The target is a DUF465 domain-containing protein from Pseudomonadota. Its site comprised two helices and the loop between them, a surface where leucines and alanines sit among polar and charged residues.

Target sequence: MNMHHEMSHDEIVRCKLTALRMEHRDLDEAIAALSSQQLTSSISLQRLKKQKLSLKDQIARLEDELTPDIIA

The starting antibody Fv: VH: EVQLVESGGGLVQPGGSLRLSCAASGYTYLVDVMNWVRQAPGKGLEWVGDIDTRIGETNYNQNFKDRFTISRDKSKNTAYLQMNSLRAEDTAVYYCARSVFDVAKNTSSWYWGQGTLVTVSS VL: DIQMTQSPSSLSASVGDRVTITCRASESISEDDGSVLNWFQQKPGKAPKLLIYSTSNLQSGVPSRFSGSGSGTDFTLTISSLQPEDFATYYCHQESLESQAFGQGTKVEIK

This is the structural model for those sequences.
């Protein structure tokens, strides 16, 4: 018989979400910092925005995998 | 500091395949692109393609896109160049080069490996 | 894809000379379009080294005798007073989100 605990699918997904949300927040801060400067590398700013969009899509997919919380 | 360790070069017959690896170490940047650039003996630099190391998106020089594939393993911080259907004219030194942008300093940097020789010969 | 043509393909110069290298793109390079122009230096047997990014910005550690300028399709790298360590091959480089291209190179040799 198996007596040890393994992480559930939802626990694994939530760990991934925490990491991705942190990366998304870091990109938000970087985009804000570059956008406020007069001398900004346009290609780097565009690349950061592209990465942010990709992370947003990944986060949305993982959120769709979670079991809805019905406990009030 | 950023360092790049290339491997996988060598002698291969025409029509053969070879996979090059580029392991990166050091700080991870928000804008971080791994490039493959080759240089045939006595010739100039030729961009082969690149990969965004964070999202895995690739771009290719049109001359190679049917035969060459770029990928990465995010957990190993390593990029790969898979070369198929090799020809004599693919003989070159292959460099990996990491282009990064430091948001805090608002500066661009490029870091290059020392290159690995691929020889395609019967 | 953008084609990059450098001029001259090679030149001979003496220490102290002013050296100018030009790069012509087959289509306009503009940061508004997400495209930039860079310059690299390569010495024999060595990997290339970034000198200038986004037309005119010197990379850290690059001497101030190097400068870049240009817009549209025409770009220039200038070395105001050539030094012994500057004998090398120079490449212009176009970069965008979707593609990159190098010029064919300009070899700077000792006269």
């Amino acid at each position: 018989m198996n007596m040890h605990h393994e992480m559930s699918h939802d626990e694994i997904v939530r760990c991934k979400l925490t990491a991705l949300r942190m990366e998304h927040r870091d990109l938000d801060e970087a985009i804000a910092a570059l956008s406020s400067q007069q001398l900004t590398s346009s290609i780097s700013l565009q690349r950061l925005k592209k990465q942010k969009l990709s992370l947003k899509d990944q986060i949305a997919r993982l959120e769709d995998e979670l079991t809805p919380d019905i406990i009030a | 500091e950023v360092q790049l360790v290339e491997s996988g070069g060598g002698l291969v017959q025409p029509g053969g395949s070879l996979r090059l690896s580029c392991a990166a170490s050091g700080y991870t940047y928000l804008v971080d692109v791994m490039n493959w650039v080759r240089q045939a003996p006595g010739k100039g630099l030729e961009w082969v393609g690149d990969i965004d190391t964070r999202i895995g998106e690739t771009n290719y020089n049109q001359n190679f896109k049917d035969r060459f594939t770029i990928s990465r393993d995010k957990s190993k911080n390593t990029a790969y160049l898979q070369m198929n259907s090799l020809r004599a004219e693919d003989t070159a030194v292959y460099y990996c080069a990491r282009s990064v942008f430091d948001v805090a300093k608002n500066t661009s940097s490029w870091y290059w490996g020392q290159g690995t020789l691929v020889t395609v010969s019967s | 894809d953008i084609q990059m043509t450098q001029s001259p393909s090679s030149l001979s110069a003496s220490v102290g000379d002013r050296v100018t290298i030009t790069c012509r793109a087959s289509e306009s390079i503009s940061e508004d379009d997400g495209s930039v122009l860079n310059w690299f230096q390569q010495k024999p047997g060595k990997a290339p080294k970034l000198l200038i990014y986004s037309t005119s910005n010197l990379q850290s550690g690059v001497p101030s005798r190097f400068s870049g300028s240009g817009s549209g399709t025409d770009f220039t790298l200038t070395i105001s007073s050539l030094q012994p360590e500057d004998f090398a091959t120079y490449y212009c480089h176009q970069e965008s989100l979707e593609s990159q291209a190098f010029g064919q190179g300009t070899k700077v040799e000792i006269k």

All structures and effects on binding described here were computed, not measured. Antibody residues carry HC or LC for the heavy or light chain and are numbered sequentially along each; unprefixed residues are the target's. The starting Fv was the first lead.

Trial 1 combined HC Ile55Arg, HC Phe101Tyr and LC Glu95Leu, and predicted affinity decreased sharply. The original residues had packed against Gln51 and Ser54, covered Leu34, Ser41 and Ser44, and formed a salt bridge with Arg47, respectively. The variant could not be placed reliably, leaving the cause unresolved.

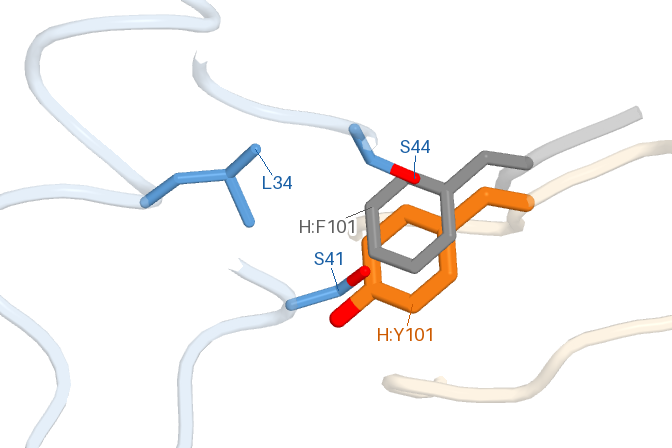
HC Phe101Tyr overlaid on the earlier pose near Leu34, Ser41 and Ser44, with the old side chain gray, the new one orange and target residues blue. Dashes in these pictures mark polar contacts in a single prediction; the description keeps to bonds found in a majority of the models.

In trial 2, HC Leu30Tyr, LC Glu31Asp and LC Glu95Gln left predicted affinity essentially unchanged. The tyrosine lay on Asp26 and Ala30 instead of Leu27, and the aspartate kept the hydrogen bonds to Ser42. The glutamine gave up the Arg47 salt bridge, suggesting that this pairing was dispensable or offset elsewhere. The lead stayed.

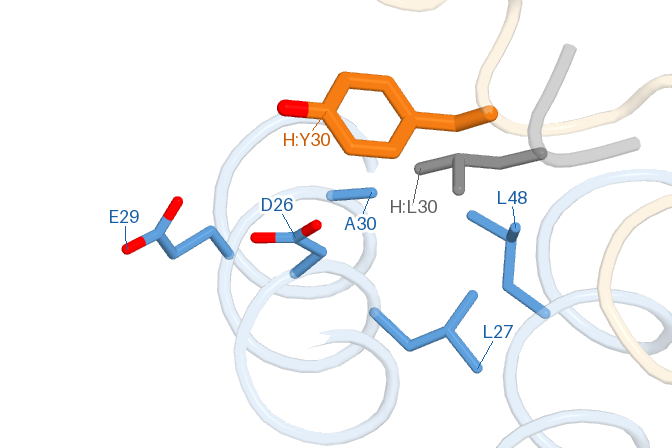
HC Leu30Tyr with Asp26, Leu27, Ala30 and Leu48.

With HC Val31Ile, HC Arg54Ile, HC Glu57Tyr and LC Leu97Asn, trial 3 decreased predicted affinity. No trustworthy pose emerged. The substitutions removed the charges that had paired with Glu23 and Lys50 and put a polar amide where leucine had packed on Gln46 and Arg47, any of which might have mattered.

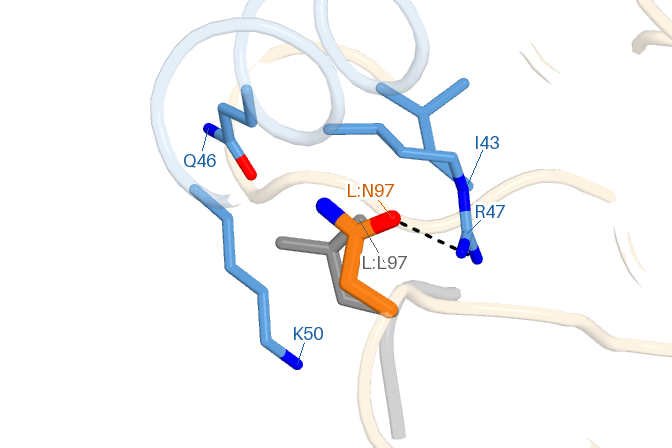
LC Leu97Asn with Ile43, Gln46, Arg47 and Lys50.

Trial 4 introduced HC Asp52Pro, HC Arg54Gly and HC Phe101Tyr; predicted affinity decreased, and the binding geometry was uncertain. Proline cannot reproduce the aspartate's hydrogen bond to Gln51, and glycine has no side chain to pack there, so weaker engagement of Gln51 is one possible explanation.

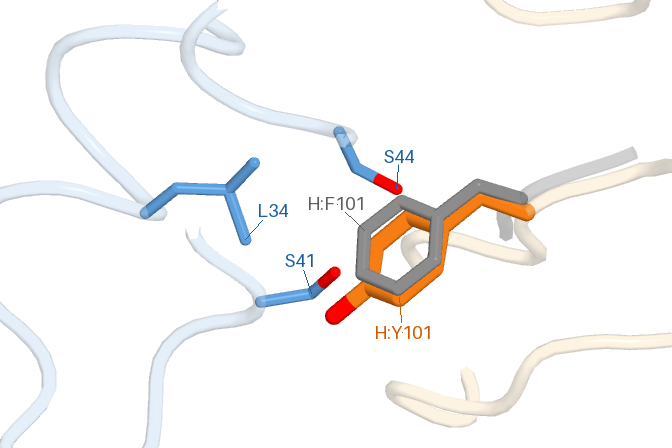
HC Phe101Tyr overlaid on the earlier pose beside Leu34, Ser41 and Ser44.

HC Leu30Ile and LC Ser96Thr increased predicted affinity in trial 5. The isoleucine lost a backbone hydrogen bond to Gln51 but reached beyond Leu27 to Ala30 and Leu48, plausibly burying more nonpolar surface. The threonine's backbone hydrogen-bonded to Arg47, and HC Asn106 gained bonds to the target loop. Both substitutions were carried forward.

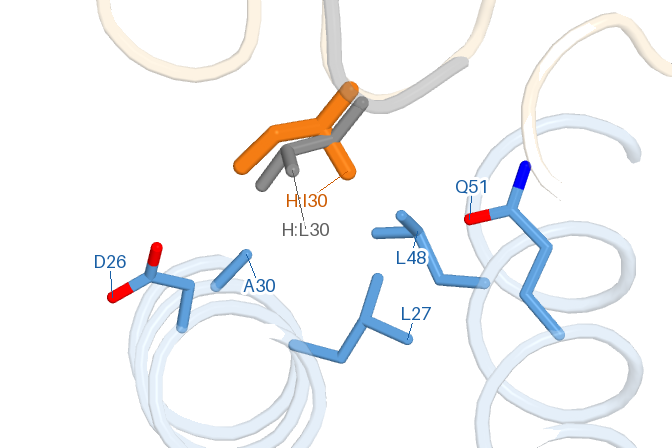
HC Leu30Ile with Leu27, Ala30, Leu48 and Gln51.

Trial 6 tested HC Ser108Lys, LC Glu31Asp and LC Leu97Phe, and predicted affinity decreased steeply, with no dependable pose. The aspartate had been tolerated earlier, which casts suspicion on the bulkier newcomers: lysine near Ser41 and Ser44, and phenylalanine where leucine had fitted against Ile43, Gln46 and Arg47.

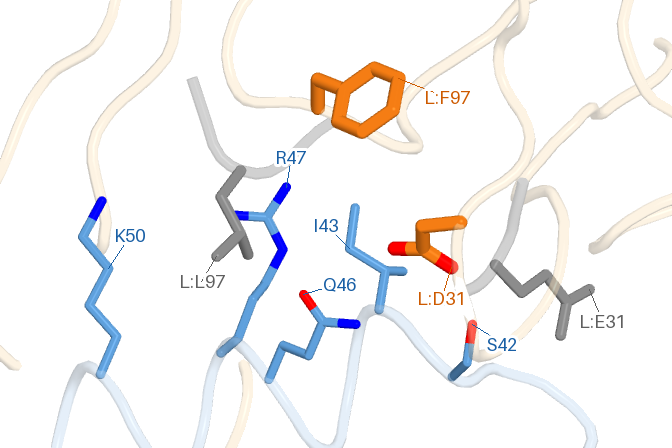
LC Leu97Phe and LC Glu31Asp overlaid on the earlier pose near Ser42, Ile43, Gln46 and Arg47.

In trial 7, HC Val31Ile, HC Val103Ile and LC Leu97Ile increased predicted affinity. HC Ile31 added Ser44 to its packing on Arg47 and Leu48. HC Ile103 added Ala33 to Ala30 and Leu34, plus a backbone hydrogen bond to Gln37. LC Ile97 traded Ile43 for Lys50, and HC Asp52 gained a salt bridge with Arg47. Slightly extended or reshaped aliphatic side chains probably fitted the helices better, and this became the current lead.

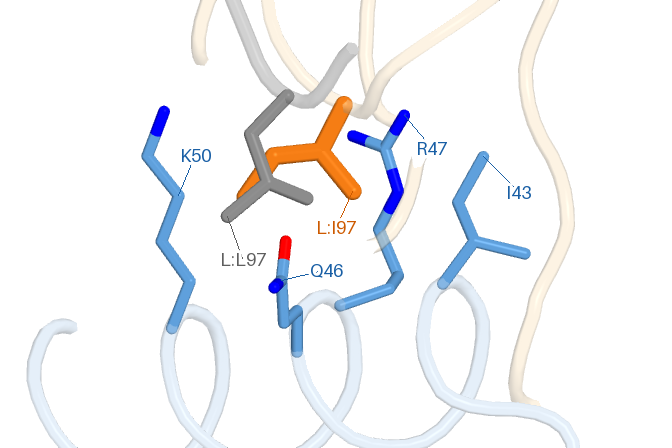
LC Leu97Ile with Ile43, Gln46, Arg47 and Lys50.

Trial 8 brought HC Ile30Tyr, HC Ile31Phe and HC Phe101Ala, and a large decrease in predicted affinity. Its pose was unreliable. Tyrosine at HC 30 had been accommodated before, so crowding by phenylalanine near Arg47 and Leu48, or loss of the ring over Ser41 and Ser44, seems likelier.

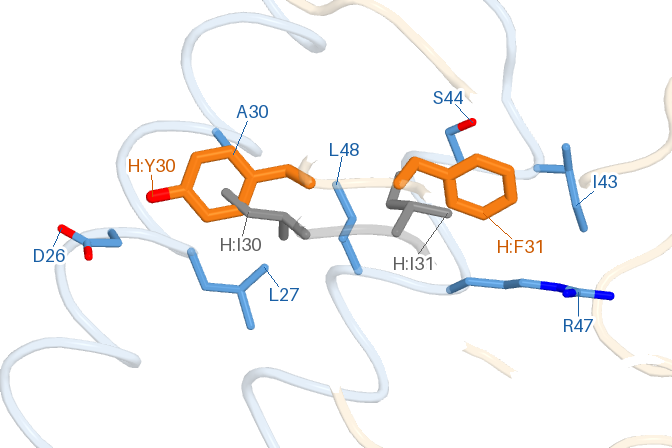
HC Ile31Phe and HC Ile30Tyr with Leu27, Ala30, Ser44, Arg47 and Leu48.

HC Ile103Leu and LC Asp33Asn made little difference to predicted affinity in trial 9. The leucine retained only Ala30, and the asparagine lost the backbone hydrogen bond to Gln46. HC Ile30 meanwhile settled onto Leu27, Ala30 and Leu48, perhaps compensating. The current lead stood.

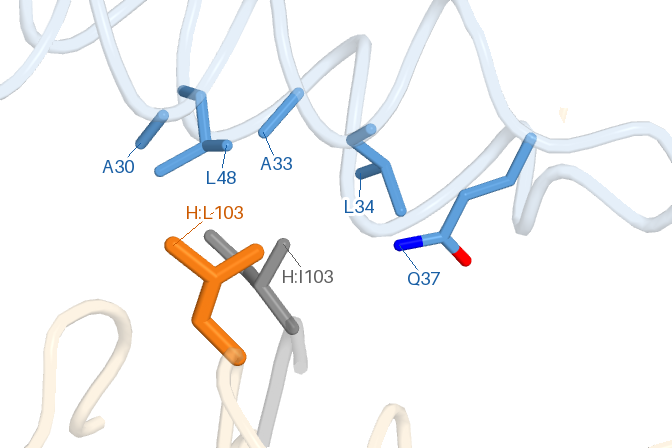
HC Ile103Leu with Ala30, Ala33, Leu34 and Gln37.

Trial 10 made HC Ile103Thr, LC Glu31Gln, LC Gly34Asp and LC Ile97Val, and predicted affinity decreased greatly. No convincing pose was found. Threonine brought a hydroxyl to the nonpolar Ala30, Ala33 and Leu34 patch, aspartate added charge near Ile43, and valine shortened the side chain facing Gln46, Arg47 and Lys50; each could have contributed.

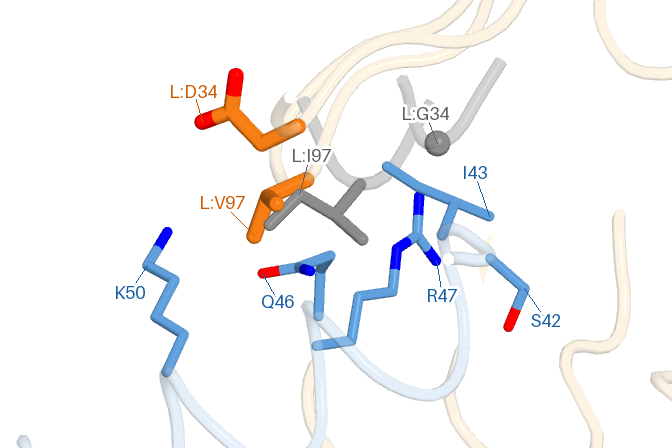
LC Ile97Val and LC Gly34Asp with Ser42, Ile43, Gln46, Arg47 and Lys50.

For HC Phe101Met, LC Glu31His and LC Glu95Lys in trial 11, predicted affinity decreased markedly. Methionine only grazed Ser44, where the ring had covered Ser41 and Ser44. The histidine made a backbone hydrogen bond to Ser42, and the lysine still packed on Ile43. Lost aromatic packing, or positive charge near Arg47, may explain the decrease.

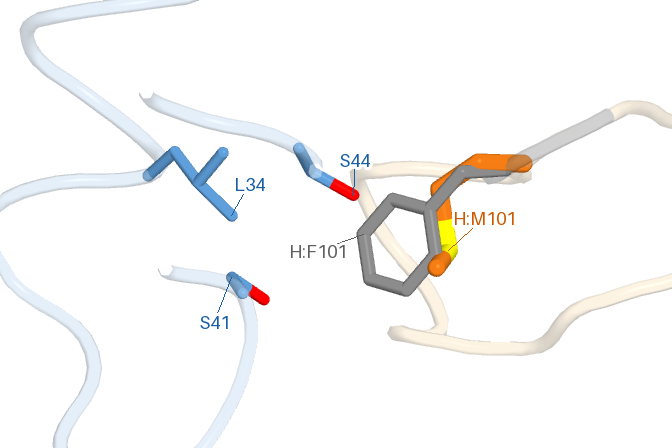
HC Phe101Met with Leu34, Ser41 and Ser44.

Trial 12 joined HC Ile103Thr to LC Thr96Tyr and LC Glu98Trp; predicted affinity decreased sharply, and the pose was undetermined. Threonine again replaced a hydrophobic contact with Leu34, while large rings replaced residues that had only brushed Ile43 and Lys50 and may have lacked room.

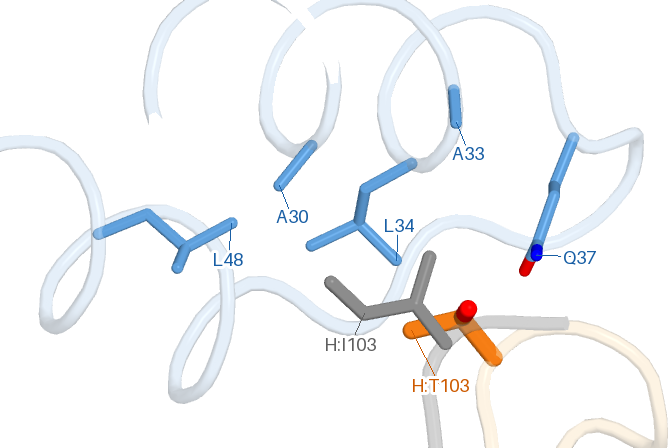
HC Ile103Thr overlaid on the earlier pose near Ala30, Ala33, Leu34 and Gln37.

HC Asp52Phe, HC Arg54Thr and LC Gly34Ala produced a large decrease in predicted affinity in trial 13. Phenylalanine packed on Arg47 and Gln51 but forfeited the aspartate's salt bridge and hydrogen bond. Threonine hydrogen-bonded to Gln51 but let go of Glu23 and Leu27. Alanine's new packing on Ile43 and Gln46, and a restored salt bridge from LC Glu95 to Arg47, apparently did not compensate.

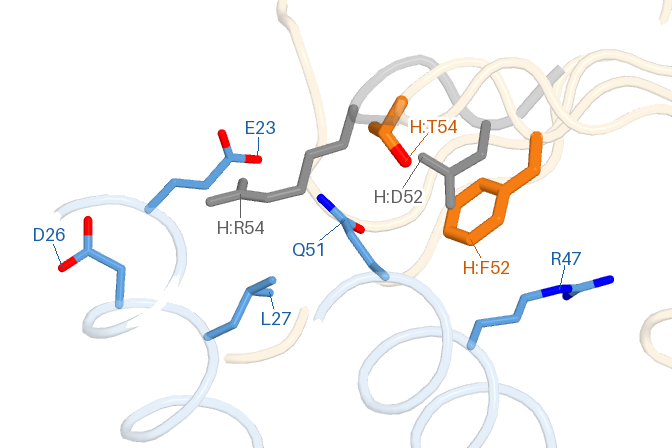
HC Asp52Phe and HC Arg54Thr with Glu23, Leu27, Arg47 and Gln51.

In trial 14, HC Arg54Tyr, HC Ser108Pro, LC Ser30Asn and LC Asp32Ile increased predicted affinity. Tyrosine kept the packing on Leu27 and Gln51 without the Glu23 salt bridge, suggesting that a long side chain mattered more there than charge. The proline and asparagine made no persistent target contact, and the isoleucine lost a backbone hydrogen bond to Ser42. The contacts do not explain the gain, but all four substitutions entered the current lead.

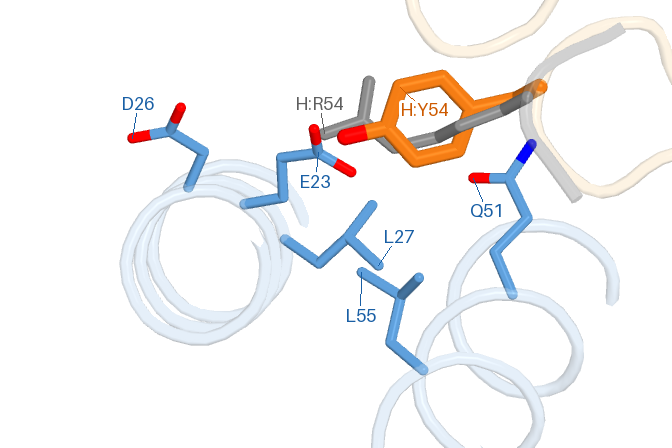
HC Arg54Tyr with Glu23, Leu27 and Gln51.

Trial 15 paired HC Phe101Ser with HC Asn106Ser, and predicted affinity decreased steeply. The ring's packing on Leu34, Ser41 and Ser44 largely vanished, as did the asparagine's hold on Gln37 and the Leu39 backbone. HC Asp52 also lost its Arg47 salt bridge, and HC Ile103 left Ala30 and Ala33. The serines were probably too short to keep the loop seated.

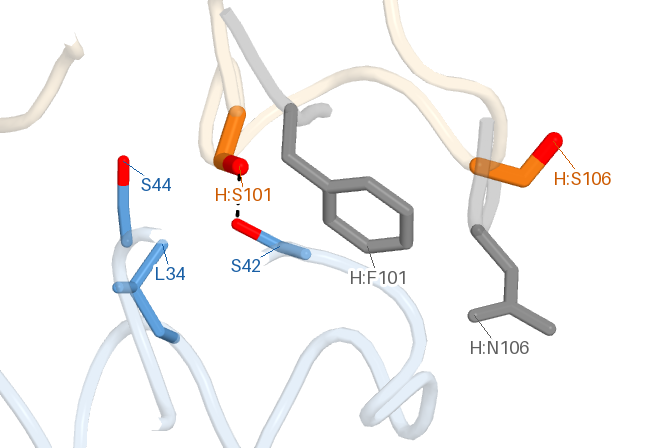
HC Phe101Ser and HC Asn106Ser with Leu34, Ser42 and Ser44, the earlier binder overlaid on the new pose.

The best design was that of trial 14, which also carried the substitutions of trials 5 and 7. Its predicted affinity was far above the starting Fv's, although its interface was modelled with only moderate confidence.

Final sequence: VH: EVQLVESGGGLVQPGGSLRLSCAASGYTYIIDVMNWVRQAPGKGLEWVGDIDTYIGETNYNQNFKDRFTISRDKSKNTAYLQMNSLRAEDTAVYYCARSVFDIAKNTPSWYWGQGTLVTVSS VL: DIQMTQSPSSLSASVGDRVTITCRASESINEIDGSVLNWFQQKPGKAPKLLIYSTSNLQSGVPSRFSGSGSGTDFTLTISSLQPEDFATYYCHQETIESQAFGQGTKVEIK

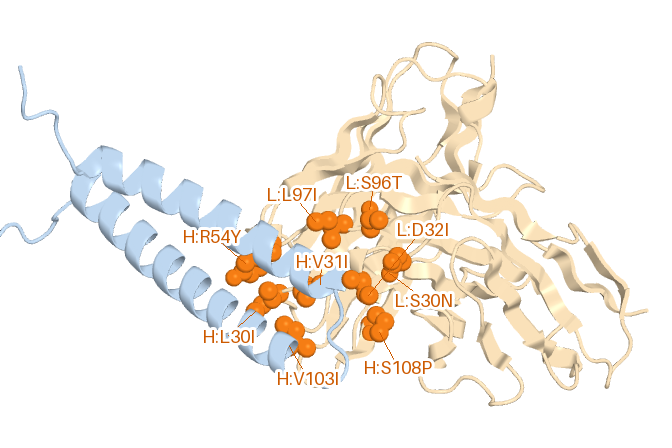
The final complex, with the target pale blue, the binder pale orange and side chains that differ from the start as orange spheres.

No substitution was tested alone, so the preferences remain inferences. The predictions favored isoleucine at HC 30, HC 31 and HC 103, along the hydrophobic surface of Leu27, Ala30, Leu34 and Leu48, and at LC 97 against Gln46, Arg47 and Lys50. They favored keeping HC Phe101 over Leu34, Ser41 and Ser44, since every variant replacing it fared worse. HC 54 suited a long or aromatic side chain across Leu27 and Gln51. The polar anchors to retain were HC Asp52 for Arg47 and Gln51, HC Glu57 for Lys50, and HC Asn106 for the target loop. The predictions argued against small or polar residues at HC 101, threonine at HC 103, large rings at HC 31 or LC 96 to 98, and added positive charge near Arg47.